# Shaping a minibinder for an archaeal DNA-binding protein

A tryptophan marks one end of this binding site, close to a lysine in a loop. From there the surface runs across hydrophobic strands and along a helix whose leucines and isoleucines are bordered by glutamates. The target is an archaeal AbrB/MazE/SpoVT family DNA-binding domain-containing protein.

Target sequence: MAELEFYGSATVGERGQIALPASLRRELDINAGDKILIFGKKEWKKWGFMAAKVEVLEKLLQEIEKEIRKLMEGAKNNNKNP

Starting 65-residue minibinder: SSALMKLLEKLADAFDARAKVYAVMASGESSREEIERALLKFQQDGRRARAAYDEYVEEEKRRKQ

Folding the sequences together gives this model.
């Protein structure tokens, strides 16, 4: 399981802007001019959205594919009787 | 770009399918067939996200020409 990291909070300004916490910017190497993709689904309105740097989209996909392989492998092994 | 938008859509779909897998696995009432369906859906959505990523990469290559 991924370990939780908490980078603090940000207040939304009158024009919809937020300041990303400095610790988050440093850890993820987010600099002025970088593009952050903000996306979600209509069903996510109950809890929010996702944000990601464009440069890491393949790595995110690779992690999803790895997780699928682990889950499919585990499902096959769960057919064994004690 | 439109390829990027499709990729983000397919990634969001894959995240939803992942959440469904864990929800049915945690349920004491889910059948083996329900769990298998959720797993196959997650696999399908992962494949669709990969296909969308490949299209995005091709679109970016064409922009360099």
């Amino acid at each position: 399981m991924a370990e939780l990291e908490f980078y603090g909070s940000a207040t939304v300004g009158e024009r919809g802007q937020i300041a990303l916490p400095a610790s988050l910017r440093r850890e993820l190497d987010i600099n002025a001019g970088d593009k952050i993709l903000i996306f979600g689904k209509k069903e996510w309105k109950k809890w929010g959205f996702m944000a990601a740097k464009v440069e890491v989209l393949e790595k995110l996909l690779q992690e999803i594919e790895k997780e699928i392989r682990k889950l499919m492998e585990g499902a096959k092994n769960n057919n064994k009787n004690p | 770009s439109s390829a990027l938008m499709k990729l983000l859509e397919k990634l969001a779909d894959a995240f939803d399918a992942r959440a469904k897998v864990y929800a049915v696995m945690a349920s004491g009432e889910s059948s083996r067939e329900e769990i298998e369906r959720a797993l196959l859906k997650f696999q399908q959505d992962g494949r669709r996200a990969r296909a969308a990523y490949d299209e995005y990469v091709e679109e970016e290559k064409r922009r360099k020409q």

All structures and binding outcomes here come from computed models of the complex, and none is measured.

The binder has two helices. Helix 1 sets D13 and D16 by target K41, F15 against target M50, L60 and I64, and Y22 by target E67. Helix 2 lays L39, F42, R50 and Y53 along the target's long helix. Each variant is made from and compared with the baseline, the best design so far.

## 1. What happens with R32Y and Q43Y?

Predicted binding is reduced. On binder helix 2, R32 hydrogen-bonds to target N79, whereas Y32 finds no lasting partner. Binder Y43 rests on target I68, as the glutamine does. The aromatic rings seem to offer little in exchange for the lost bond, and the starting design remains the baseline.

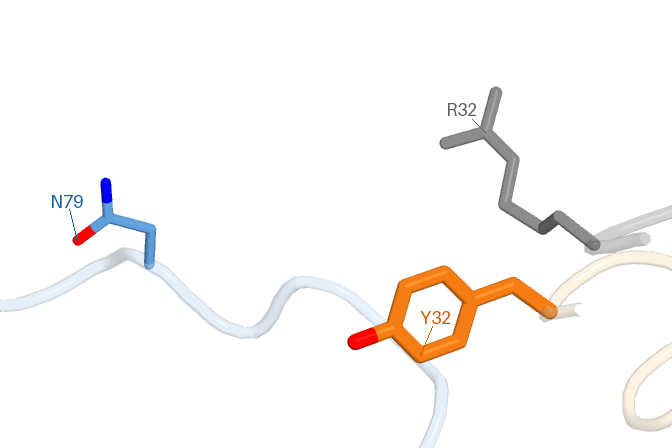
R32Y near target N79, with the old side chain gray, the new one orange and target residues blue. Each close-up shows one of several predicted models, with close polar atoms joined by dashes; the discussion ignores those that don't recur across predictions.

## 2. How do D16N and R32K fare?

Predicted binding is essentially unchanged. Binder K32 keeps the hydrogen bond to target N79, while neutral N16 loses the salt bridge to target K41 and the hydrogen bond to W44. Helix 1 also repacks, bringing L7 and L8 against target L57, which may compensate. Neither mutation is kept.

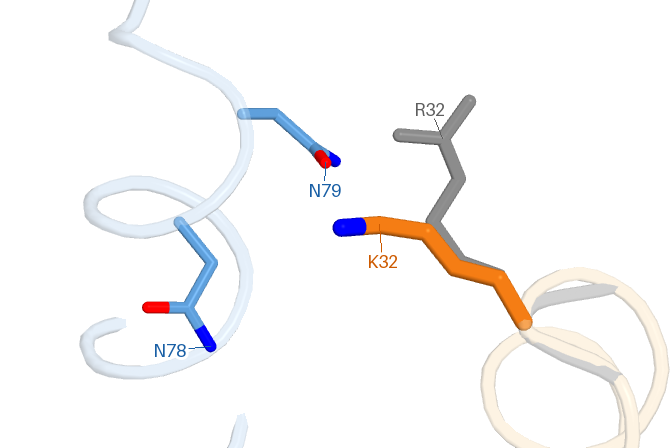
R32K near target N78 and N79, with the old binder laid onto the new pose.

## 3. What follows from F15G and L39K?

The modelled interface deteriorates. Glycine removes the binder ring that lies against target M50, L60 and I64. Binder K39 only grazes target L71 and M72, where leucine sits snugly. Both mutations strip away hydrophobic packing, so either could be responsible.

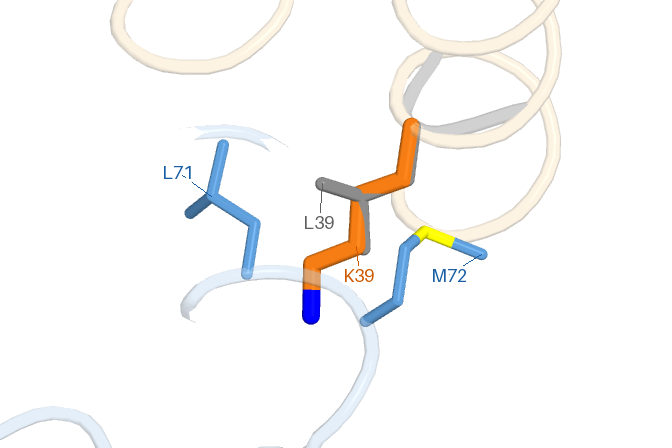
L39K beside target L71 and M72, with the old binder laid onto the new pose.

## 4. What do R32N, E36M and F42W do together?

Computed binding goes down sharply, and the binder cannot be placed reliably. In the baseline, binder F42 meets target I64, I68 and L71, R32 bonds to target N79, and E36 has no stable partner. Without trustworthy new contacts, the loss cannot be traced to any one of these helix 2 mutations.

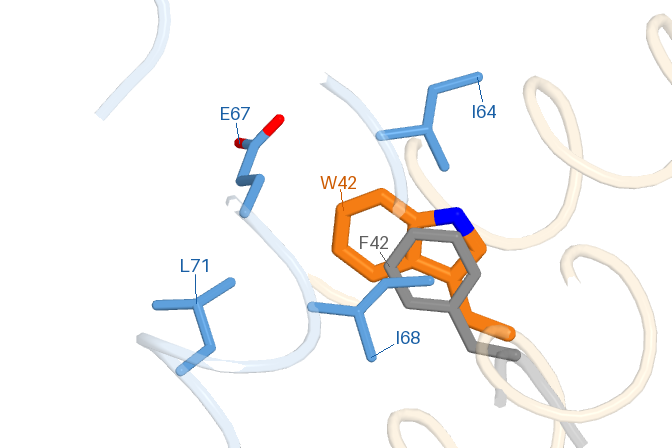
F42W among target I64, E67, I68 and L71.

## 5. What is the effect of L11F and R50M?

Predicted binding is greatly reduced, with no dependable model of the complex. Binder R50 forms salt bridges with target E58 and E65, which methionine cannot do. Binder L11 only brushes target L57, L61 and I64, but a rigid ring need not fit there. Lost charge and added bulk are both plausible causes.

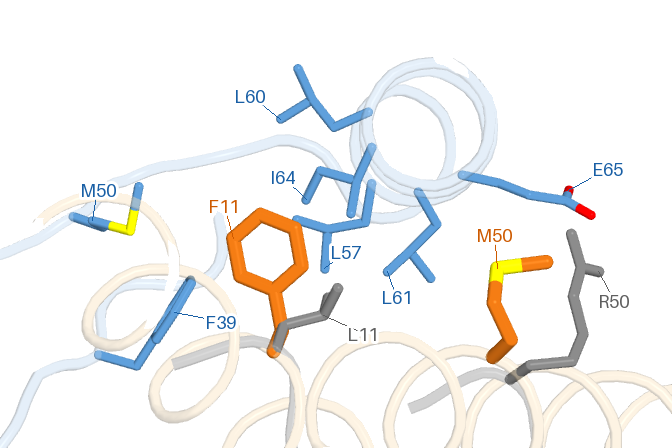
L11F and R50M with target F39, M50, L57, L60, L61, I64 and E65.

## 6. Where do L4F, D16V and R32Q lead?

Computed binding goes down. Binder F4 retains leucine's contact with target L37, but V16 gives up the polar bonds to target K41 and W44, and Q32 loses target N79. Losing polar links at both ends of the site may outweigh the new contact between binder F42 and target E67.

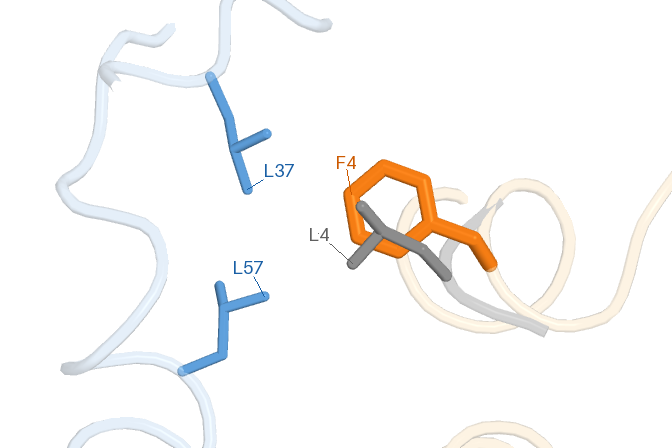
L4F beside target L37 and L57.

## 7. How does a variant with A12I, D16S and L40I compare?

The modelled interface deteriorates. Binder I12 trades target W44 for F39 while staying against K41. Binder S16 makes no lasting contact, and I40 loses a faint touch on target M72. Since variant 2 tolerates losing the bonds of D16, the bulkier residue at position 12 may share responsibility.

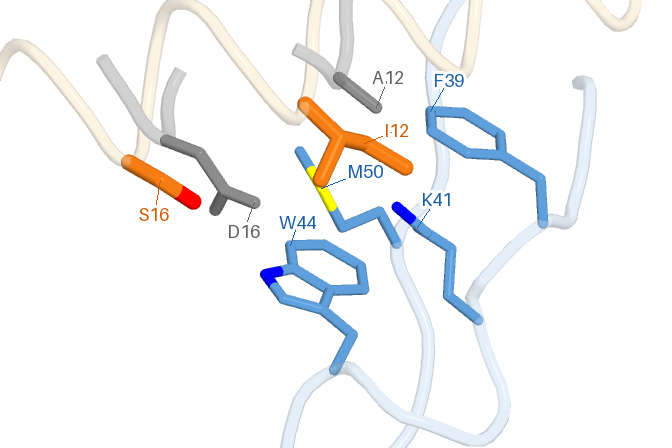
A12I and D16S with target F39, K41, W44 and M50.

## 8. What comes of F15L, Y22M and Y53V?

Computed binding falls steeply, and the binder's position becomes uncertain. In the baseline, F15 meets target M50, L60 and I64, Y22 meets target E67 and L71, and Y53 meets target E58 and L61. The replacements remain hydrophobic but lack the rings and the tyrosine hydroxyls, suggesting that shape or hydrogen bonding also matters.

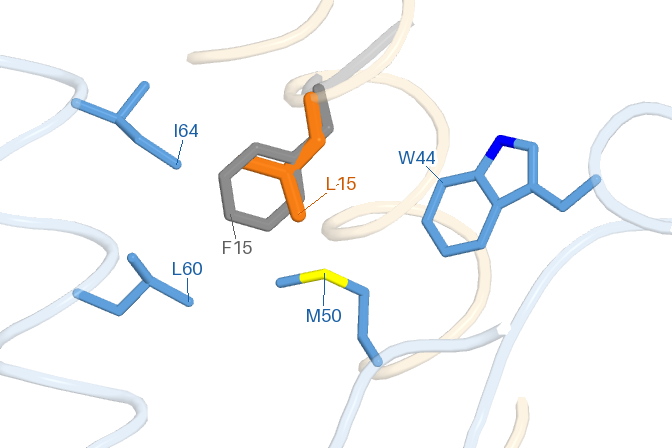
F15L among target W44, M50, L60 and I64.

## 9. What happens with L8G, R32N and E36M?

The modelled interface improves, and this variant becomes the baseline. Binder N32 lies against target K80, and M36 lightly touches target M72 and A75. Glycine at position 8 largely vacates target F39, which binder L11 and F15 now reach, while A12 gains target G40. Binder Y53 loses its hydrogen bond to target E58.

Removing the leucine may let helix 1 settle closer. R32N and E36M also occur in variant 4, so the result depends on what accompanies them.

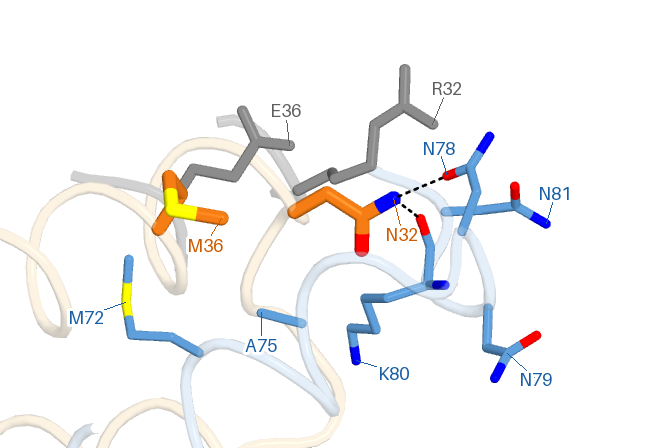
R32N and E36M near target M72, A75, N78, N79, K80 and N81.

## 10. What do S31E and N32F change?

Predicted binding is much reduced. Binder F32 exchanges target K80 for A75 and N79, while E31, in the loop, stays clear of the target. Farther away, binder A12 loses target G40 and K41, and D13 loses its salt bridge to that lysine. This loosening may outweigh new helix 1 packing on target L57.

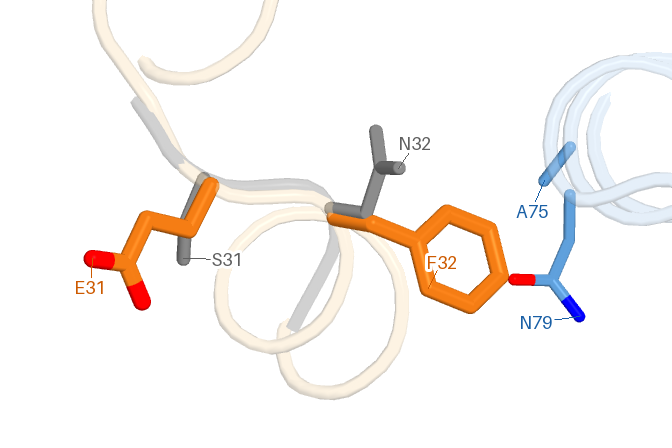
N32F and S31E with target A75 and N79, the old binder laid onto the new pose.

## 11. How do Y22H, G28P and N32G play out?

Computed binding goes down. Binder H22 keeps the hydrogen bond to target E67 but loses tyrosine's packing against E67 and L71. Neither P28 in the binder's loop nor G32 holds the target. Helix 1 again gains target L57 while A12 and D13 release target K41, leaving several possible causes.

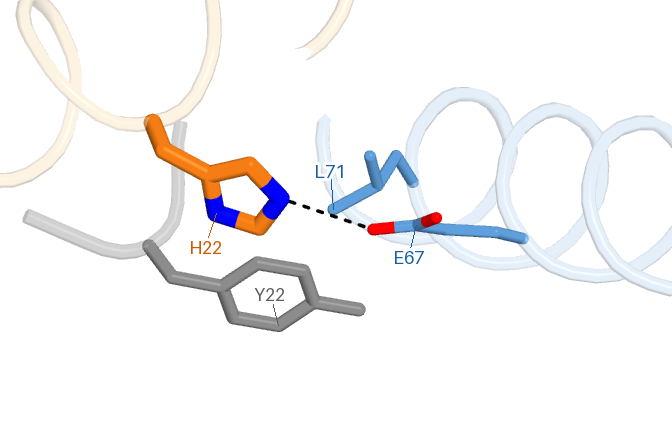
Y22H beside target E67 and L71.

## 12. What results from L11R, N32W and A49R?

The modelled interface deteriorates severely, leaving no credible placement. In the baseline, binder L11 lies on target F39, A49 sits near target L61, and N32 touches target K80. Arginines facing hydrophobic surfaces are probably costly to bury, although the large tryptophan could also contribute.

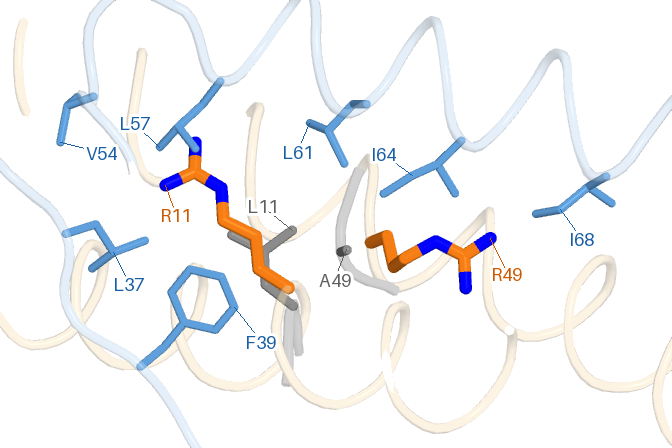
L11R and A49R laid onto the earlier pose, with target L37, F39, V54, L57, L61, I64 and I68.

## 13. What about Y22Q, S30N and R50H?

Predicted binding drops markedly, and no reliable arrangement emerges. Glutamine removes the binder ring covering target E67 and L71. Histidine, shorter than arginine and mostly neutral, is unlikely to bridge target E58 and E65. Binder S30 has no regular partner in the baseline, making it a less obvious cause.

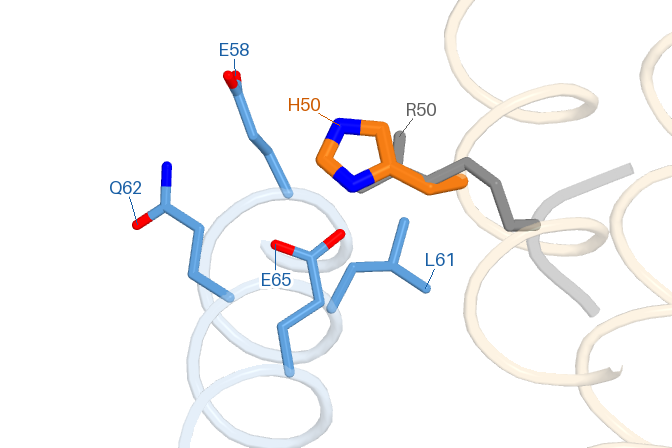
R50H with target E58, L61, Q62 and E65.

## 14. How does the complex respond to G8S, L11K and G46A?

Computed binding goes far down, and the binder adopts a different pose. Binder K11 meets target P82 in place of F39, A46 meets target I68, and S8 has no firm contact. As in variant 12, a charge at position 11 may be incompatible with the original hydrophobic seat.

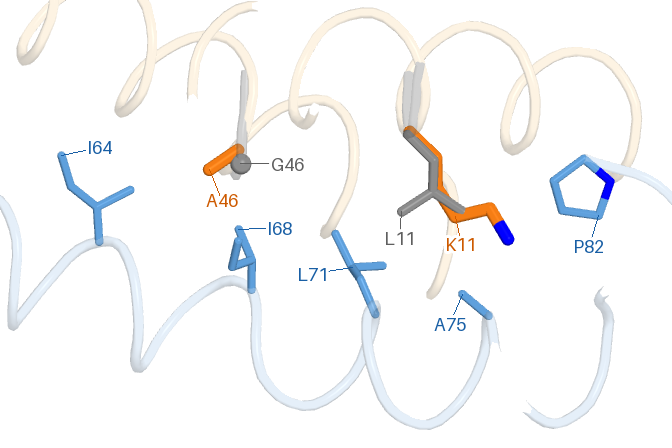
L11K and G46A with target I64, I68, L71, A75 and P82, the old binder laid onto the new pose.

## 15. What is the effect of S27N and Y53V?

The modelled interface deteriorates sharply. Binder Y53 spans target L57, E58 and L61, whereas valine reaches only L61. Position 27 has no stable target contact before or after. The missing ring is therefore the likelier explanation, consistent with variant 8, though Y53V is not tested alone.

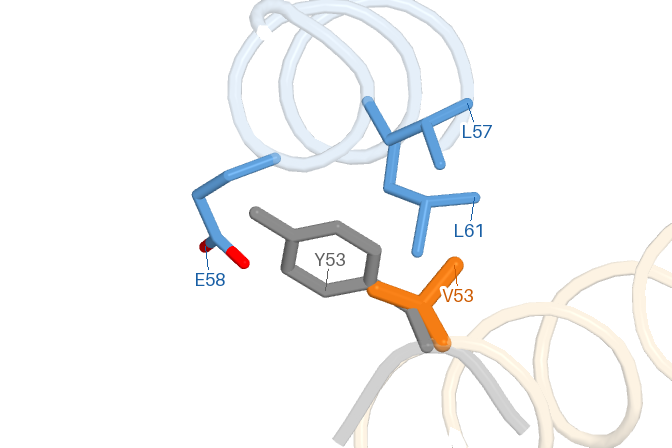
Y53V beside target L57, E58 and L61.

## 16. Where do D16Q, N32L and L39I lead?

Predicted binding is strongly reduced. Binder I39 preserves packing against target L71 and M72, but L32 merely skims target N79, and Q16 loses target K41 and W44. Binder A12 and D13 also let go of K41. This wider release of the target loop may explain the contrast with variant 2.

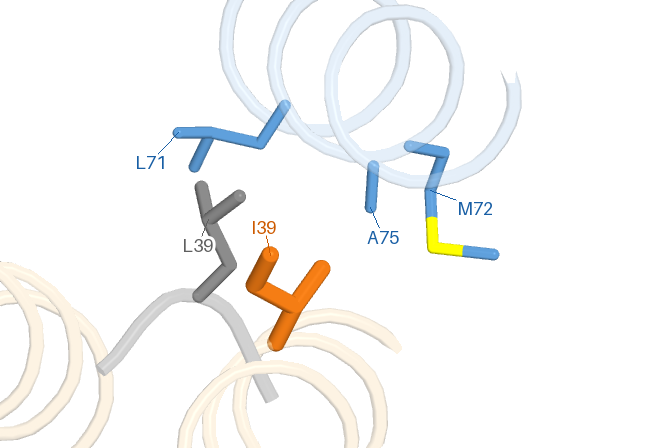
L39I near target L71, M72 and A75.

## 17. What do E29R, F42W and G46T do together?

Computed binding goes up, and all three mutations enter the baseline. Binder W42 keeps target I64 and I68 and exchanges L71 for E67. T46 adds a side chain against target I64, while R29 in the loop has no steady partner. Binder L11, M36 and A49 gain target L57, K76 and L61, respectively, although F15 loses target L60 and I64.

Fuller packing along helix 2 may explain the gain. Despite variant 4, tryptophan is accommodated at position 42 in this setting.

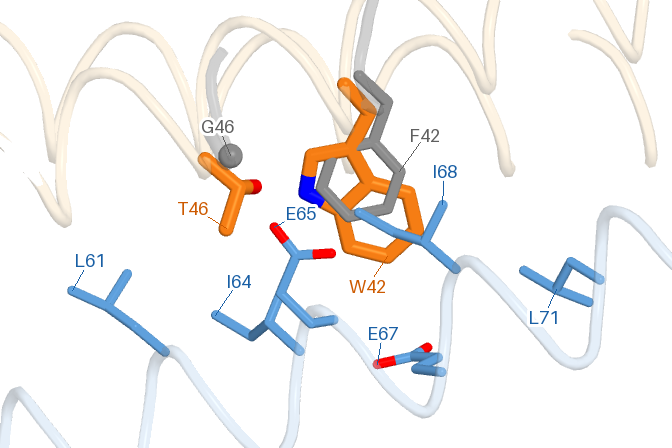
F42W and G46T with target L61, I64, E65, E67, I68 and L71.

## 18. How do L7V and A14V fare?

Predicted binding is improved, and both mutations are kept. The shorter binder V7 draws back from target L37 and L57, while V14 reaches target I64, which alanine does not. Binder L4 gains target V54, F15 regains target L60, and R50 regains its salt bridge to target E65, though some other packing is lost. Redistributing bulk along helix 1 may seat the binder more evenly.

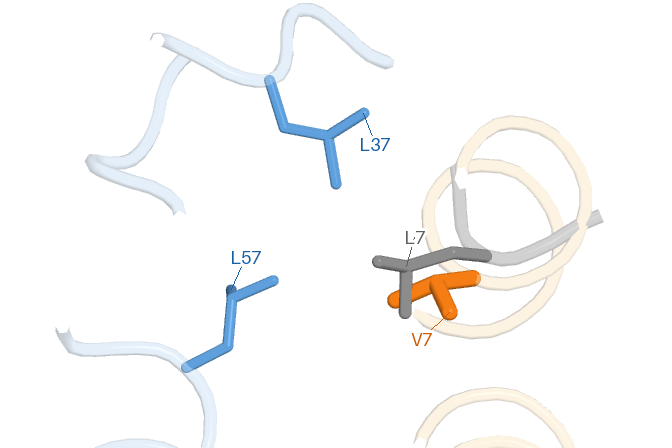
L7V beside target L37 and L57.

## The resulting design

Variant 18 is the best overall, with predicted binding far above that of the start. It carries L7V, L8G, A14V, E29R, R32N, E36M, F42W and G46T, and its interface is modelled with confidence.

Final sequence: SSALMKVGEKLADVFDARAKVYAVMASGRSSNEEIMRALLKWQQDTRRARAAYDEYVEEEKRRKQ

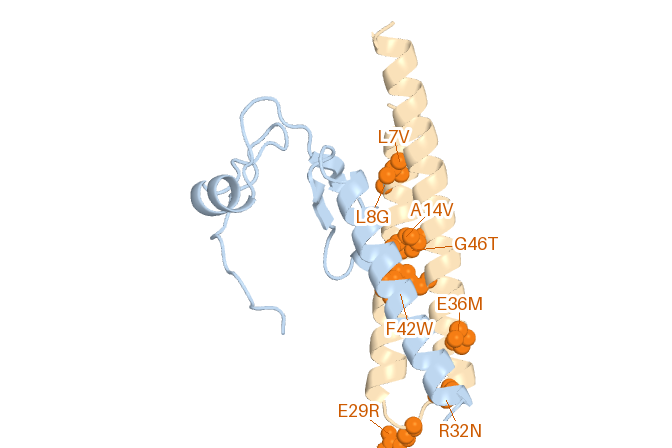
The whole final complex, with the target pale blue, the binder pale orange and side chains that differ from the start as orange spheres.

## What this target wants from a binder

The predictions favor a continuous hydrophobic face with aromatic anchors. On helix 1, binder L11 and F15 cover target F39, with F15 also reaching target W44, M50 and L60. Binder V14 meets target I64, and Y22 both packs and hydrogen-bonds at target E67. On helix 2, M36, L39, W42 and T46 follow the target helix from K76 back to I64, and Y53 spreads over target L57, E58 and L61.

Around that face, the favored designs pair opposite charges: binder D13 and D16 with target K41, R18 with target E67, and R50 with target E58 and E65. They keep modest bulk at binder positions 7, 8 and 12, and an asparagine at 32, which in the final model hydrogen-bonds to target N78.

The predictions disfavor variants that put charge at binder positions 11 or 39, shrink the aromatics at 15, 22 or 53, replace R50, or pull A12 and D13 away from target K41. Because the mutations come in groups, these preferences are inferences about combinations, and a side chain is best judged together with the other changes it accompanies.